The target is a bifunctional adenosylcobinamide kinase/adenosylcobinamide-phosphate guanylyltransferase from Eubacteriales, an enzyme of vitamin B12 biosynthesis. The sequence used here may be a single domain of it.

Target sequence: MILITGGSGSGKSEYGEYRVMEEQMPLRFYVACMEVYGEEGRRKVERHRALRAGKGFVTLERPRGLSGLSLKGEGKKAVILECVSNLAANAMFEKEGIQPDTEELAEGLFDDILYLDSQADFLAVITNEVGADGEDYTPETMEYIRLMGRLNCLLAERASEVVEVVYGIPVVLKGEKGK

The binder, a helical miniprotein of 65 residues, starts as: MKRKPSEFFFLLPSVKDAEELEEVIELIEEHREYLRDNELITKREEKKFIKAIERLKKEVEEMRR

Here is the predicted structure of the unmutated complex.
Amino acid sequence: MILITGGSGSGKSEYGEYRVMEEQMPLRFYVACMEVYGEEGRRKVERHRALRAGKGFVTLERPRGLSGLSLKGEGKKAVILECVSNLAANAMFEKEGIQPDTEELAEGLFDDILYLDSQADFLAVITNEVGADGEDYTPETMEYIRLMGRLNCLLAERASEVVEVVYGIPVVLKGEKGK
Amino acid sequence: MKRKPSEFFFLLPSVKDAEELEEVIELIEEHREYLRDNELITKREEKKFIKAIERLKKEVEEMRR
């Protein structure tokens, strides 16, 4: 498993696709966690699905999480998970009432990602850095930031490689090239 | 000059020597200047971008040893 982080528009998704394609495995999966809204959202998803299919990816839409996800096919499987932010947001705001504490939710999502990893011969996990430059957030937003922080720590500890993509430049923070 | 970050991914893997890497770095620097001059990048983001570029410049030096 590798962990890829970066800001919006950094190229982290394209880098993840590159790393999966570099493995040259016969089966390529793109696990998409974003919820799709309206006609504009559907058109965008269809365009991206077609672009990825041209690169040999099978897109699996998982806006409700990774439970029960089974990767099909015979052969080595390379997977990109996009993204931890969507996965975490969907999990935190999907249930009614009081959620488990942040640690329990982070560990549950981490276990779900490890289960996906167990089905893959290569997994690239796309995540975001979250937080504010001293701004006050609502309690709900602060809980989300804590969840993402903890989940990113768990993922970074497990990952064999951590890469931050900075405007198209991959910067290895952990792993062989980062020494 | 407007470029997508993915263009750099395609250029960087194809680099064979220090001269080619320097040429790619020049394109990346032009893009950073474009972002700064058009206020499309924050000071914090540009600081990270500069550090990433410096890592590439160190790679040029290593290739020339």

The target's site combines a glycine-rich loop (G9, S10, G11), a helix bearing E14, Y15 and Y18, and the stretch from E164 to V172, where two strands flank a turn at Y167 and G168. E129 and K177 add charges nearby.

All structures and effects described here come from computational prediction, and none has been confirmed by experiment. Each round mutates the reference, the best design so far. The first reference is the starting design, which has no reliable placement on the target.

## Round 1: L35I

L35, in the binder's second helix, has no assignable contacts and becomes its isomer isoleucine. The variant is expected to bind about as well as the reference, and is set aside. Its position on the target remains uncertain, so the comparison says little about this residue.

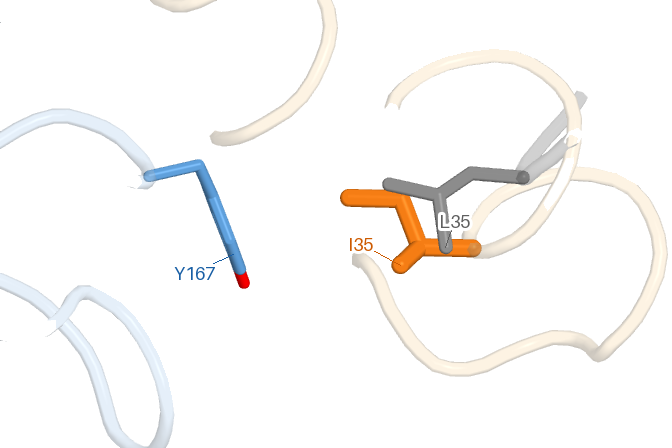
L35I near target Y167, with the old side chain gray, the new one orange and target residues blue. Only one of the repeated predictions is pictured each time, with dashes for its possible hydrogen bonds; the text follows the consensus of the predictions, so the two can differ.

## Round 2: A52F and I53L

Two neighbors in the third helix change, neither with a known partner. The result is expected to be a weaker binder and is dropped. It too lacks a settled pose. The added bulk at 52 may be hard to accommodate, but no contacts are available to explain the loss.

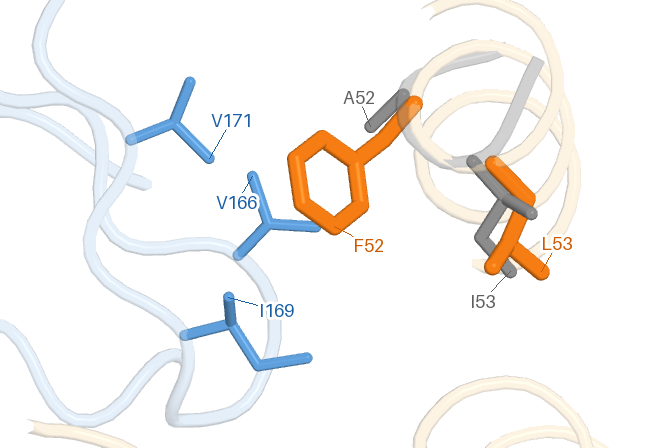
A52F and I53L near target V166, I169 and V171, with the old binder laid onto the new pose.

## Round 3: F9L

Leucine replaces the binder's F9, a first-helix residue with no established contacts. This design is expected to be a stronger binder and becomes the reference.

A defined complex now emerges. L9 rests against target G11, E14, Y15, G168 and P170, and its backbone hydrogen-bonds to that of G168. Leucine probably fits between the target's helix and turn more easily than a rigid aromatic ring, while still burying nonpolar surface.

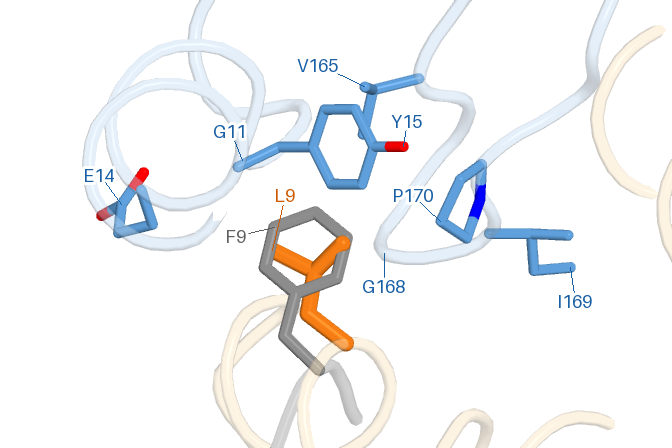
F9L among target G11, E14, Y15, G168 and P170.

## Round 4: E45W and K48M

In the binder's third helix, E45 lies against target Y167 and hydrogen-bonds to it, while K48 forms a salt bridge with target E164. Making both hydrophobic is expected to give a much weaker binder, and the reference stands. The pose is no longer dependable. Methionine cannot pair with a carboxylate and tryptophan may crowd the turn, though their effects cannot be separated.

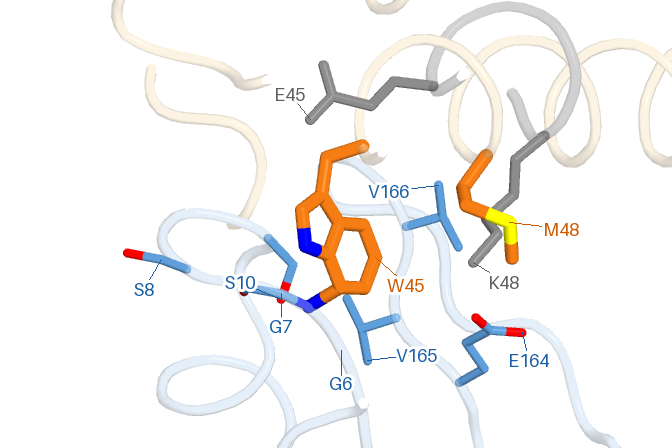
E45W and K48M near target S10, E164 and V166.

## Round 5: R65Q

The binder's last residue, R65, has no lasting contact with the target. With glutamine there, predicted binding is essentially unchanged, and the mutation is not kept. Q65 also finds no partner, so the charge at this end seems unimportant.

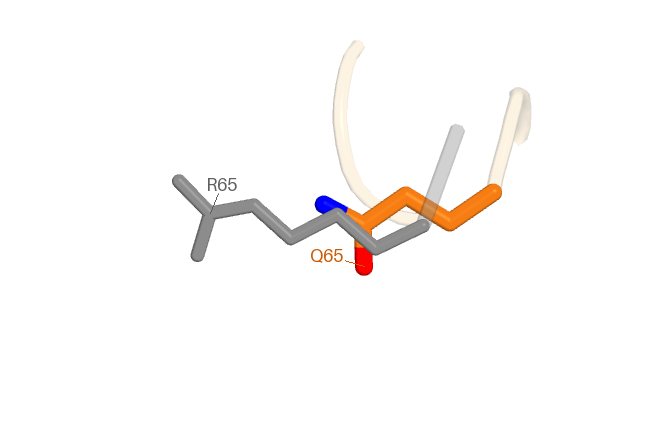
R65Q, with no target residue close enough to be drawn.

## Round 6: S6T

S6, in the binder's first helix, touches target E14. The threonine variant is expected to be an equally good binder, leaving the reference as it is. T6 meets the same glutamate, and its extra methyl group apparently neither helps nor obstructs.

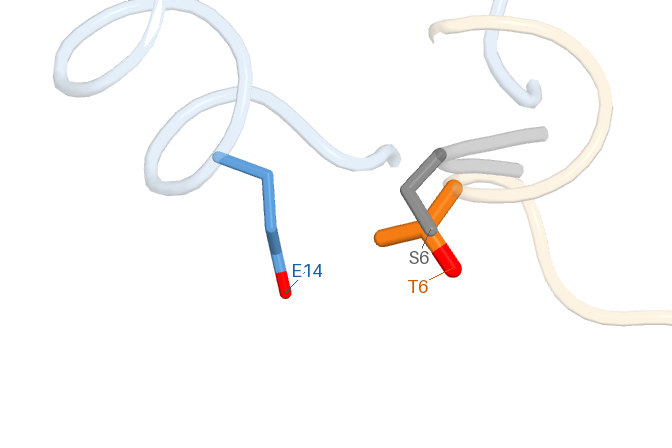
S6T beside target E14.

## Round 7: E19D

This mutation shortens E19, a second-helix residue of the binder that does not engage the target. No real change in binding is expected, and glutamate stays. Aspartate preserves the charge and likewise remains outside the interface.

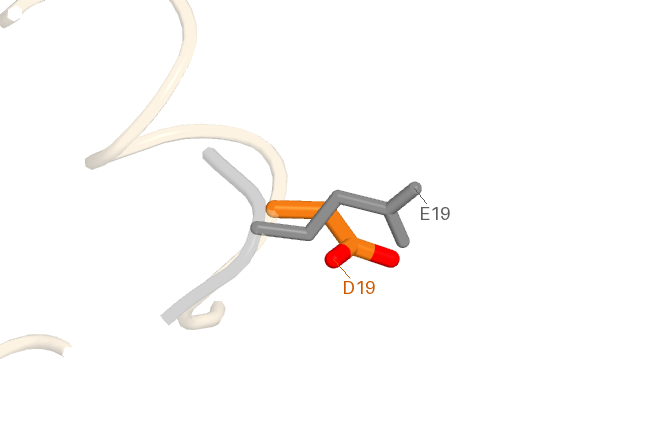
E19D, with no target residue near enough to show.

## Round 8: P5S, F8L, E23A and K48R

The binder's P5 sits against target S10 and Y167, F8 covers G168, and K48 pairs with E164. E23 has no steady partner. Changing all four yields what is expected to be a weaker binder, which is discarded. Its placement becomes uncertain. Arginine retains the charge at 48, but three interface side chains change shape at once, and any of them could be responsible.

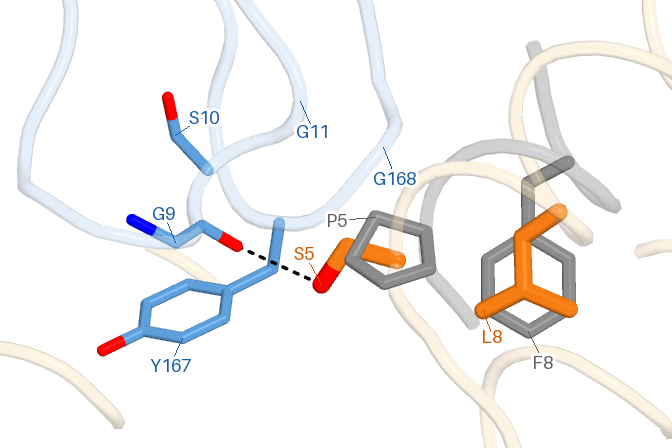
P5S and F8L near target S10, Y167 and G168.

## Round 9: I28E

I28 reaches from the binder's second helix to target I169. With glutamate in its place, the design is expected to be a weaker binder, so isoleucine is retained. The variant has no clear pose. The likely cause is the cost of putting a charge where two hydrocarbon side chains had met.

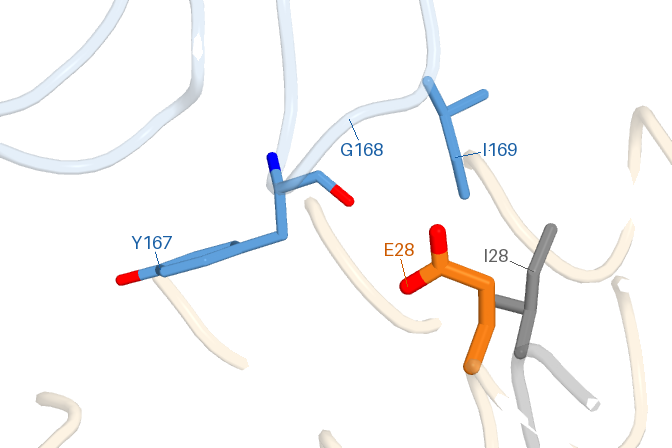
I28E near target Y167, G168 and I169.

## Round 10: L12I and E45S

The binder's L12 also contacts target I169, and E45 supplies a hydrogen bond to Y167. The double mutant is expected to match the reference and is not adopted.

I12 still reaches I169, and S45 touches Y167 without the hydrogen bond. Elsewhere, binder F8 loses G168 and L9 loses G11. The bond from E45 therefore looks dispensable, which hints that round 4 suffered from tryptophan's bulk or the missing lysine.

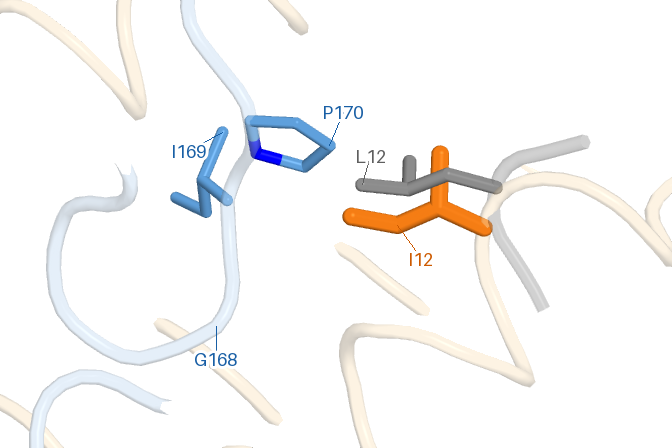
L12I beside target G168, I169 and P170.

## Round 11: F8A, L9S, P13R and L35K

In the reference, binder F8 covers target G168, L9 lies between the target's helix and turn, P13 grazes Y18, and L35 leans on Y167. The quadruple mutant is expected to be a far weaker binder and is rejected. No trustworthy pose survives. Shrinking two nonpolar side chains and adding two charges probably strips away much of the hydrophobic face, though no single mutation can be blamed.

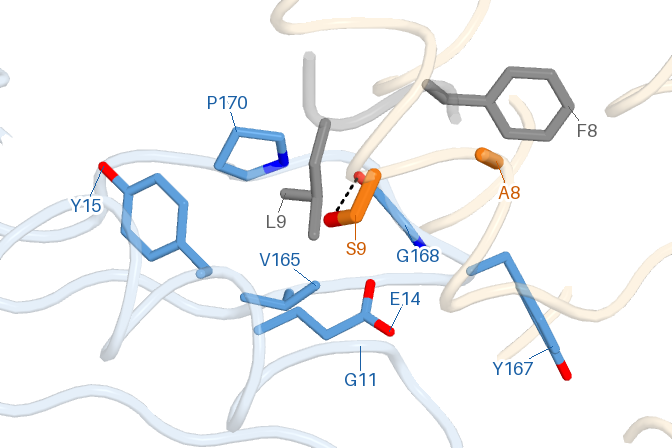
L9S and F8A near target E14, Y15, G168 and P170.

## Round 12: L9V and A52R

Valine replaces the binder's L9, which contacts target Y15, P170 and their neighbors. Arginine replaces A52, which lies against target V166 and I169. A much weaker binder is expected, and neither mutation is kept. The complex again becomes ill-defined. Valine may be too short for its niche, arginine too large and polar for its own, or both.

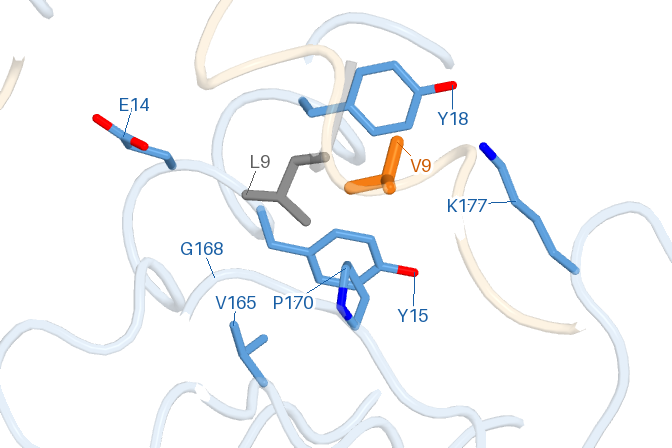
L9V near target E14, Y15, G168 and P170.

## Round 13: F8I and P13L

Both mutations fall in the binder's first helix, where F8 rests on target G168 and P13 only brushes Y18. Together they are expected to make a much stronger binder, which takes over as the reference.

I8 keeps the G168 contact, and L13 now packs properly against Y18. Binder F10 gains E14, while L9 lets go of G11. Leucine offers the tyrosine ring more nonpolar surface, and removing proline may regularize the helix. The gain nevertheless belongs to the pair, since neither mutation is tested alone.

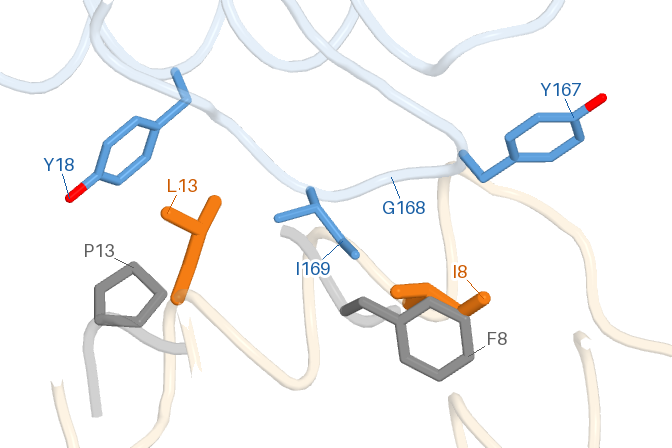
F8I and P13L with target Y18, Y167 and G168.

## Round 14: S6T, F10Y, H31Q and K47R

The binder's S6 and F10 both touch target E14, whereas H31 in the second helix and K47 in the third make no persistent contact. This combination is expected to be a stronger binder, and all four mutations enter the reference.

T6 and Y10 stay on E14, and R47 remains unengaged. Q31 now lies against target Y167 and hydrogen-bonds to it, as binder E45 gives up both interactions. Its amide may be the better-placed partner for the tyrosine. That is an inference, because only S6T has been tried separately, with little effect.

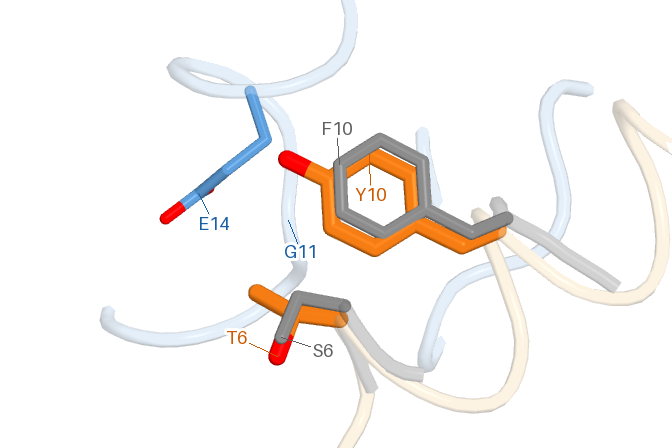
S6T and F10Y near target G11 and E14.

## Round 15: P5L and L35I

The binder's P5 nestles against target G9, S10 and Y167, and L35 also contacts Y167. The mutant is expected to be a far weaker binder, so the reference holds.

L5 loses G9 but keeps the other partners, and I35 stays on Y167. Binder L9 regains G11, L13 reaches Y15, and E45 recovers its hydrogen bond to Y167. These contacts do not account for so large a drop. Proline may suit the start of the helix, or isoleucine may fit poorly. The tolerance of L35I in round 1, without a defined pose, cannot settle the question.

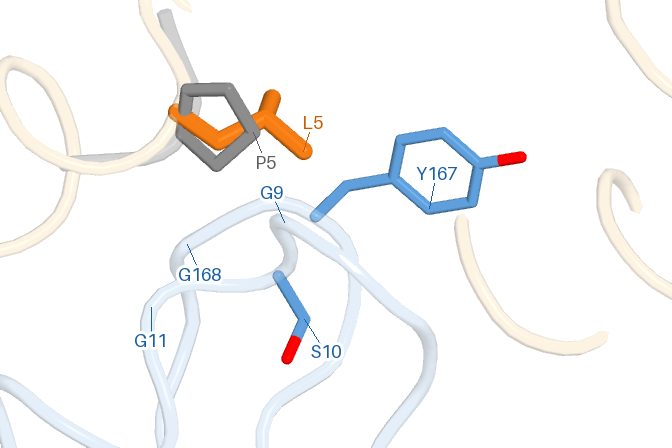
P5L near target G9, S10 and Y167.

## What the target asks of a binder

The best design comes from round 14 and carries S6T, F8I, F9L, F10Y, P13L, H31Q and K47R. It has a confidently modelled interface and is expected to be a much stronger binder than the starting design.

Final sequence: MKRKPTEILYLLLSVKDAEELEEVIELIEEQREYLRDNELITKREERKFIKAIERLKKEVEEMRR

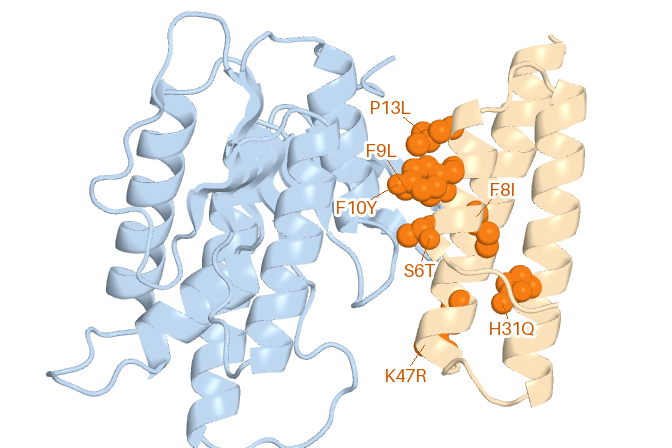
The final complex, with the target pale blue, the binder pale orange and side chains that differ from the start as orange spheres.

The predictions favor an aliphatic face on the binder's first helix. Leucine at 9, against target E14, Y15, G168 and P170, is the best-supported single choice. I8 on the turn and L13 on Y18 are favored as a pair, with P5 retained beside the glycine-rich loop.

Target I169 calls for nonpolar neighbors, supplied by binder L12, I28, F49, L56 and the small A52. Target Y167 takes both packing, from residues including P5, L35 and F49, and hydrogen bonds, from Q31 and the backbone of R3. Around this center, binder K48 pairs with target E129 and E164, E59 pairs with K177, and R55 bonds to the backbone of V172.

Binder positions 6, 19 and 65 tolerate the substitutions tried. The predictions argue against a charge at 28 and, less directly, against bulk at 52, a shorter side chain at 9, and replacing P5 or K48, since those changes appear only in combinations.